The target is a DUF3861 domain-containing protein from Pleomorphomonas.

Target sequence: MPNAKENILAKHRFRVTVDAVPEAAERPLSFEFDSHDDLIALADRLGKTGDDDLLFLVGLKLFGEALLARRDDPLFKDFRPHFGELMKAIKGRRD

Starting antibody Fv, with each chain numbered sequentially: VH: DVQLQESGPGLVKPSQSLSLTCTVTGYSITSGYDWNWIRQFPGNELEWMGYISYRGDTKYNPSLKSRISITRDTSKNQFFLQLNPVTTEDTATYYCARAWSYPGLFDYWGQGTLVTVSA VL: DIKMTQSPSLMSASPGEKVTMTCSASSSLMAVYWYQQKPRSSPKPWIYLYGDLVSGVPARFSGSGSGTSYSLTISSMEAEDAATYYCQQADSTPLTFGAGTKLEIK

The two are predicted to dock like this:
Amino acid sequence: MPNAKENILAKHRFRVTVDAVPEAAERPLSFEFDSHDDLIALADRLGKTGDDDLLFLVGLKLFGEALLARRDDPLFKDFRPHFGELMKAIKGRRD
Amino acid sequence: DVQLQESGPGLVKPSQSLSLTCTVTGYSITSGYDWNWIRQFPGNELEWMGYISYRGDTKYNPSLKSRISITRDTSKNQFFLQLNPVTTEDTATYYCARAWSYPGLFDYWGQGTLVTVSA
Amino acid sequence: DIKMTQSPSLMSASPGEKVTMTCSASSSLMAVYWYQQKPRSSPKPWIYLYGDLVSGVPARFSGSGSGTSYSLTISSMEAEDAATYYCQQADSTPLTFGAGTKLEIK
């Protein structure tokens, strides 16, 4: 059953909306992006249900995607390895 | 089912131009991703040559700077490599490959085509 | 350009042995990616980002490391794992690869 298709990244597309509560904003923020992670399935697998857990998970994943998109930006040159260390530490705690 | 297939001459003389075509099926080259050329030398070393993005923007390895051109024909869903002039040091297997802009992983590769540069 | 150095260039292992190969970078990286290549085949994505296995890659594979030093480990060698493995950086352009580690089955 193995074939070349098993070695590719799946494409997932999400929308992020930031709106105010309890009174909705006149112009909430909204944007779409493609991800190599299924963020919703990941949250389900990790049992992330509280606001603090979702804030951390979603914030972390959005920032990581944004950081990768700015590959050559000198602002992040010295920071990038530290983000990598953080991600590996987080992954180790889930195991 | 995304497939990439290289085509072009397998033998080129020094000082001439190398021209290769990558034909993509199963995904439109204008819908996303970066469309790359990567070569593998006889000693198995891999070298990223450059890409044309889904928007048509190009980026090249500085080591190839004035010798390389990557273009596309969106109506045929093809992109092209031109390397001019070539020397025997350009003998390699040439791959086309699709990359995510982020994380920068090459997920689909063609089968590769050997190009020999000799007199 | 960020230079990627792989070691060893050639190694062999018996079925069931633990295999570890290394990849070092000329400057600190966020992550290192790995490809597997078998003879007469194109490279296949294998491990990316933070040690994440590409779909279909056996669980016996793992990626580890940080900064300038990274490794690929096979917990128990299988005959099908005989291949050449390349590491890659994507922290800056030009994207660069290591020279590869060829892994043979004993």

All structures and binding changes here are computed predictions, not measurements.

## Variant 1: light Y50M

Light Tyr50, in CDR-L2, rests against the target's helical Gly84 and Met87. Changing it to methionine weakens predicted binding, and the starting design is retained. No reliable pose emerges, so the new contacts are unknown. A flat ring may cover the surface beside a glycine better than a flexible chain does.

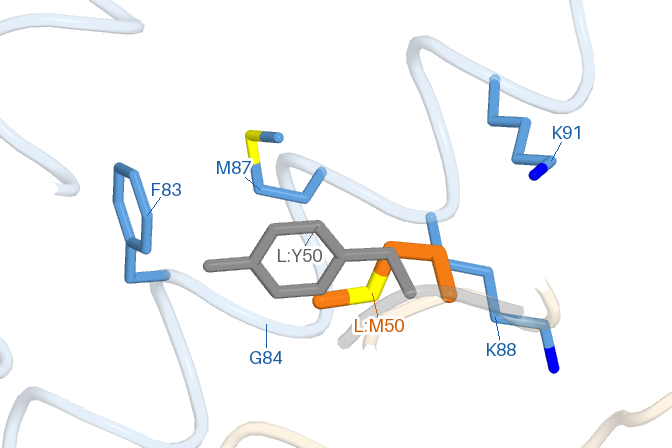
Light Y50M near target Gly84 and Met87, with the old side chain gray, the new one orange and target residues blue. These views use one predicted model apiece and draw its polar contacts as dashes; some don't hold up in repeat predictions, and the text doesn't count them.

## Variant 2: light A90Y

Light Ala90, in CDR-L3, hydrogen-bonds through its backbone to target Arg71. With tyrosine here, predicted binding is unchanged, and the mutation is dropped. The ring lies against Arg71, but that residue's bonds to the backbones of light residue 90 and heavy Ser101 disappear. The added packing may only offset these losses.

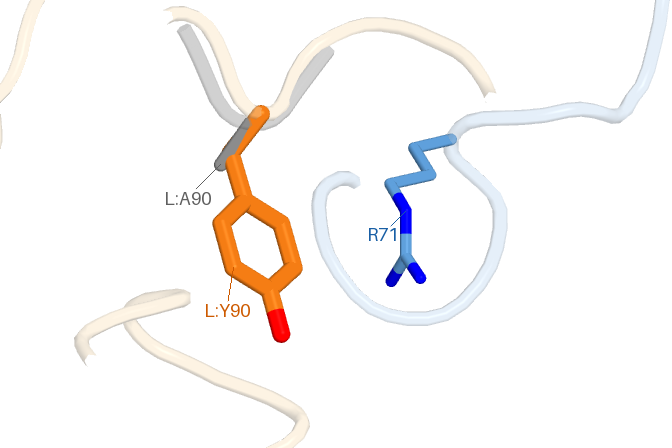
Light A90Y beside target Arg71.

## Variant 3: heavy W100V

Heavy Trp100, in CDR-H3, spans target Leu9, Lys11, Ser35 and His36. The valine variant performs comparably in silico and is not kept. Valine retains only the Leu9 contact, suggesting that much of the ring's reach is dispensable in this design.

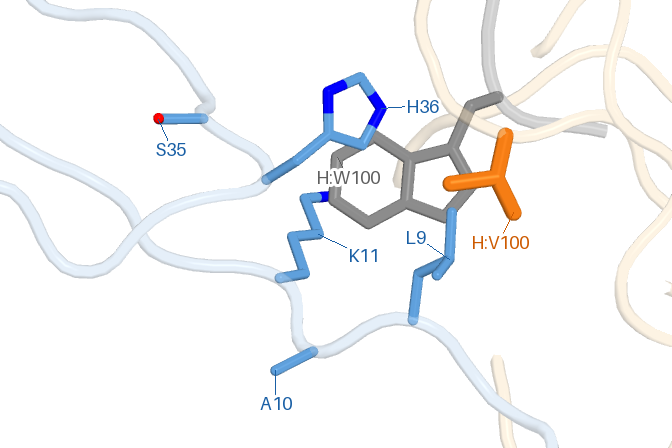
Heavy W100V with target Leu9, Lys11, Ser35 and His36.

## Variant 4: heavy Y102Q and D107W

In CDR-H3, heavy Tyr102 sits against target Leu68 and Ala69, while heavy Asp107 grazes target Ile8 and Leu9. The modelled interface holds level, and neither mutation is kept. Gln102 makes only faint contacts. Trp107 meets Leu9, but heavy Leu105 and Tyr108 lose their packing against Leu9 and Ile8, so gains and losses may cancel.

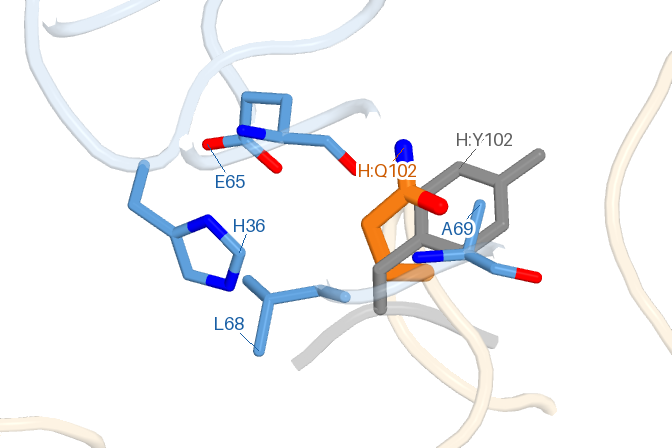
Heavy Y102Q with target His36, Glu65, Leu68 and Ala69.

## Variant 5: light V54F and T93D

Light Val54, in CDR-L2, contacts target Asn7 and Ile8, and light Thr93, in CDR-L3, hydrogen-bonds to target Asp72. The pair brings neither a predicted gain nor a loss, so the starting design stands. Phe54 contacts Leu9 instead. Asp93 forms a salt bridge with target Arg71 but lies near the like-charged Asp72, which may cancel the benefit.

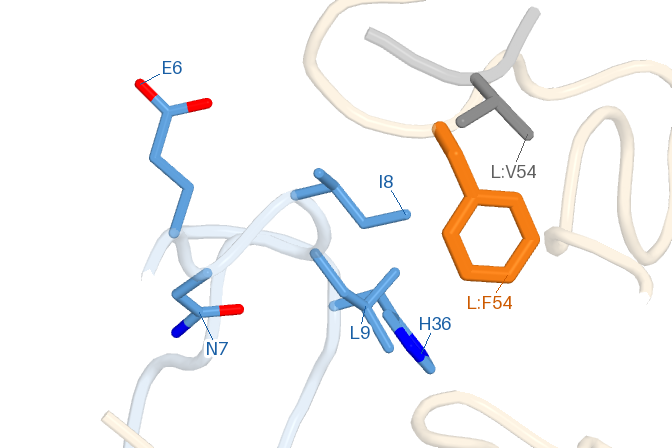
Light V54F with target Asn7, Ile8 and Leu9.

## Variant 6: heavy G104N

Heavy Gly104, in CDR-H3, only brushes target Arg71. Asparagine leaves predicted binding about the same and is not adopted. It adds a hydrogen bond to Arg71, perhaps worth little because other binder groups already engage that residue.

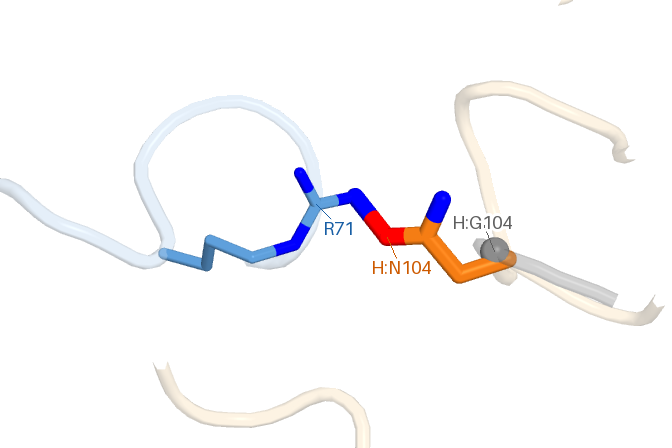
Heavy G104N beside target Arg71.

## Variant 7: light S92R

Light Ser92, in CDR-L3, lies at the edge of target Arg71 and Asp72. The arginine variant matches the best design so far in silico and is set aside. Arg92 reaches target Lys77, where repulsion between positive charges may offset the added packing.

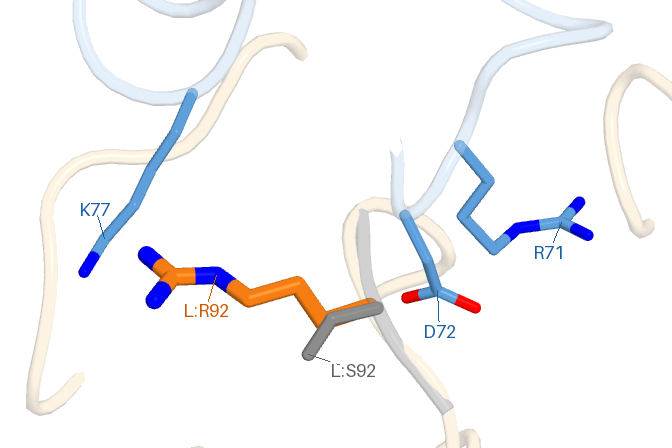
Light S92R with target Arg71, Asp72 and Lys77.

## Variant 8: heavy P103Y

Heavy Pro103, in CDR-H3, leans on target His36. Tyrosine produces a large predicted gain, and this variant becomes the best design so far. Tyr103 fits against target His36, Glu65 and Leu68, hydrogen-bonding to Glu65 and the His36 backbone. The backbone bond to target Arg71 passes from heavy Ser101 to Tyr102. The gain likely arises because tyrosine fills space that proline cannot reach while satisfying the polar groups around it.

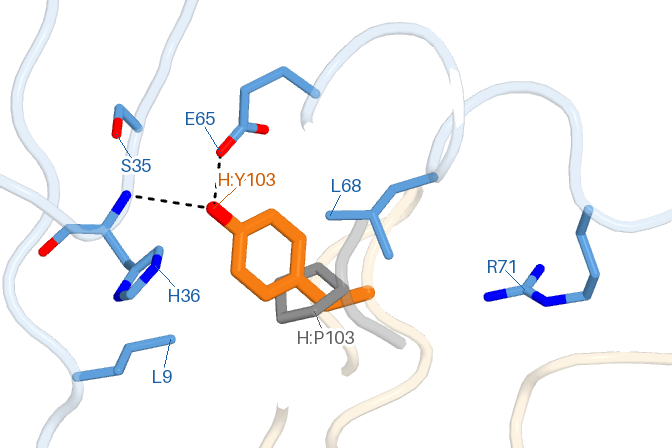
Heavy P103Y with target His36, Glu65, Leu68 and Arg71.

## Variant 9: heavy D107E

In the design carrying Tyr103, heavy Asp107 has no consistent target contact. Lengthening it to glutamate makes no appreciable difference to predicted binding, and aspartate stays. Glu107 merely skims target Ile8 and Leu9, whose nonpolar side chains probably offer a carboxylate little.

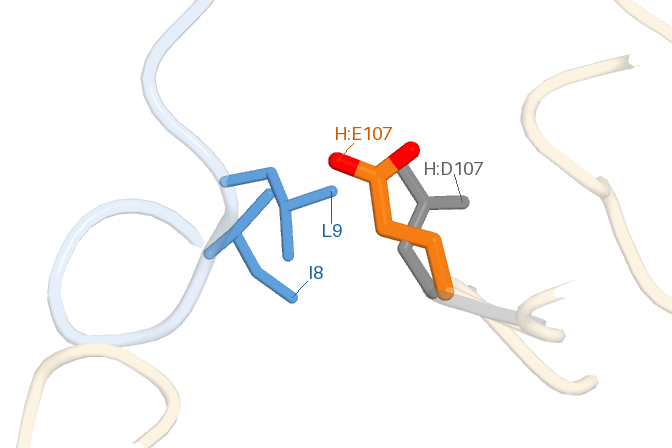
Heavy D107E near target Ile8 and Leu9.

## Variant 10: heavy W100N and light S92E

Heavy Trp100 now covers target Leu9, Ala10, Lys11, Ser35 and His36, while light Ser92 remains marginal to target Arg71 and Asp72. The double variant underperforms in silico and is discarded. Asn100 makes no lasting contact, whereas Glu92 forms a salt bridge with target Lys77. Since valine was tolerated at heavy 100, losing the remaining nonpolar contact with Leu9 is a plausible cause, but the two mutations are not separated.

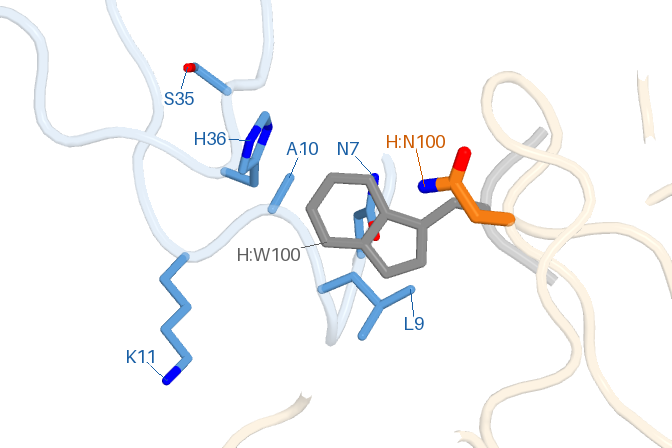
Heavy W100N with target Leu9, Ala10, Lys11, Ser35 and His36.

## Variant 11: heavy Y102K and light S55I

Heavy Tyr102 contacts target Leu68 and Ala69 and bonds through its backbone to target Arg71. Light Ser55, in CDR-L2, lightly touches target Glu6, Asn7 and Ile8. The modelled interface improves, and both mutations join Tyr103 in the best design so far.

Lys102 preserves the tyrosine's contacts and adds a salt bridge to target Glu65 and a hydrogen bond to the target Asp34 backbone. Its long chain appears to supply packing while delivering a complementary charge, which glutamine lacks. Ile55 settles against target Ile8 and Ala10. Either mutation, or both, could account for the gain.

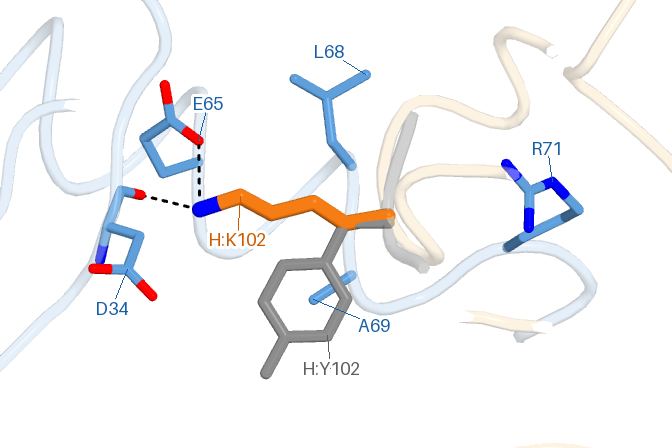
Heavy Y102K with target Asp34, Glu65, Leu68, Ala69 and Arg71.

## Variant 12: light L29E

Light Leu29, in CDR-L1, makes only glancing contact with target Pro81. Predicted binding is weaker with glutamate, so leucine is retained. Glu29 is just as peripheral, and its own contacts do not explain the loss. The effect may be indirect, as light Tyr50 loses target Phe83 and Gly84, and light Asp52 approaches the like-charged target Asp37.

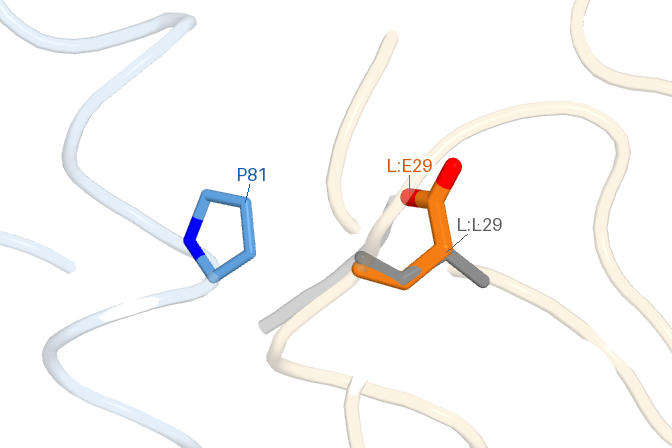
Light L29E near target Pro81.

## Variant 13: heavy Y103K and light S28D

Heavy Tyr103 engages target His36, Glu65 and Leu68 through packing and hydrogen bonds, and light Ser28, in CDR-L1, rests on target Pro81. The modelled interface deteriorates sharply, and both mutations are rejected.

Asp28 keeps the Pro81 contact. Lys103 still touches His36 and forms a salt bridge with Glu65, but loses Leu68 and the bond to the His36 backbone. Heavy Trp100 and Lys102 also lose contacts. Given the earlier gain from tyrosine alone, its removal is the likelier cause, although Asp28 may contribute.

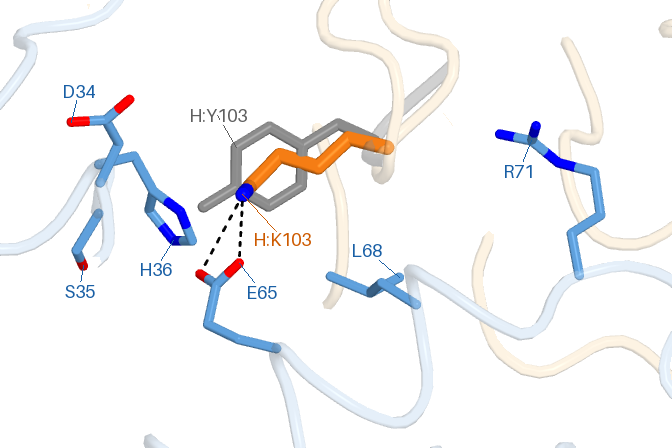
Heavy Y103K with target Asp34, His36, Glu65 and Leu68.

## Variant 14: light I55V

Light Ile55 lies against target Ile8 and Ala10. Shortening it to valine leaves the modelled interface about as good, and isoleucine stays. Val55 only grazes target Asn7 and Ile8, suggesting that the isoleucine's packing contributes little. This hints that heavy Lys102 mattered more in variant 11, without establishing it.

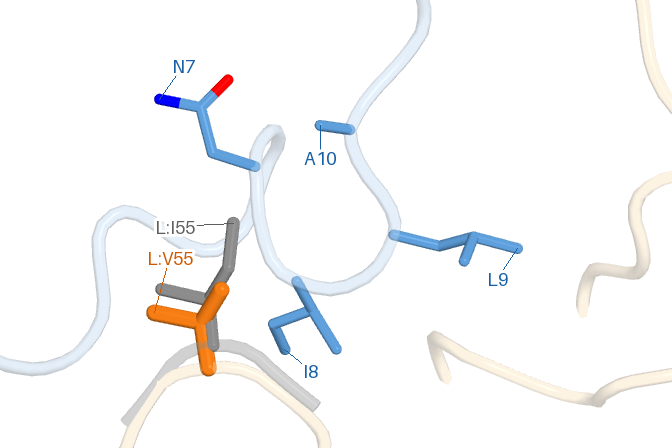
Light I55V with target Asn7, Ile8 and Ala10.

## Variant 15: light V54M

Light Val54 at this stage contacts only target Ile8. The methionine variant outperforms the best design so far in silico and replaces it. Met54 extends along target Asn7, Ile8 and Leu9. Heavy Asp107 gains contact with Ile8 and a bond to the Leu9 backbone, and heavy Asp1 forms a salt bridge with target Lys5. A long, flexible side chain may follow this loop better than valine or the rigid phenylalanine, though the latter was tested alongside another mutation in an earlier design.

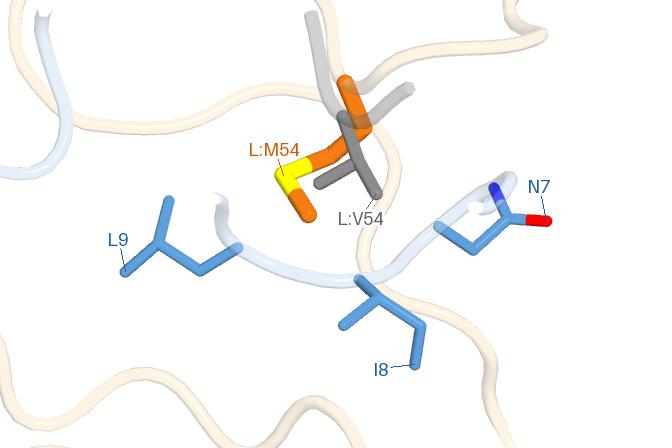
Light V54M with target Asn7, Ile8 and Leu9.

## The resulting design

The best design overall carries heavy Y102K and P103Y with light V54M and S55I. Its interface is modelled with confidence, and its predicted binding is much stronger than that of the starting design.

Final sequence: VH: DVQLQESGPGLVKPSQSLSLTCTVTGYSITSGYDWNWIRQFPGNELEWMGYISYRGDTKYNPSLKSRISITRDTSKNQFFLQLNPVTTEDTATYYCARAWSKYGLFDYWGQGTLVTVSA VL: DIKMTQSPSLMSASPGEKVTMTCSASSSLMAVYWYQQKPRSSPKPWIYLYGDLMIGVPARFSGSGSGTSYSLTISSMEAEDAATYYCQQADSTPLTFGAGTKLEIK

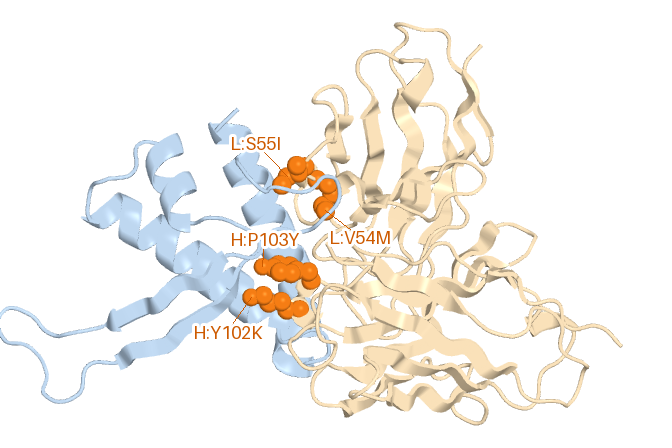
The final complex, with the target pale blue, the binder pale orange and the changed side chains as orange spheres.

## What the predictions favor

The clearest preference is at the patch formed by target His36, Glu65 and Leu68. The predictions favor tyrosine at heavy 103, combining a ring for packing with hydrogen bonding. Lysine at heavy 102 appears to complement it by reaching target Glu65 and Asp34, although its effect is not isolated.

Along the target loop from Asn7 to Leu9, they favor nonpolar contact, with methionine at light 54 and probably a hydrophobic residue at heavy 100. Against the target helix around Gly84 and Met87, tyrosine is preferred to methionine at light 50. The final model also retains backbone bonds to target Arg71 and salt bridges from heavy Lys59 to target Asp72 and light Asp52 to target Lys91, though those bridges are untested.

The predictions argue against glutamate at light 29 and, less directly, against lysine at heavy 103 or asparagine at heavy 100. Extra contacts around target Arg71 and Lys77 bring no predicted gain in the variants tried, and a new salt bridge does not appear to make up for lost packing.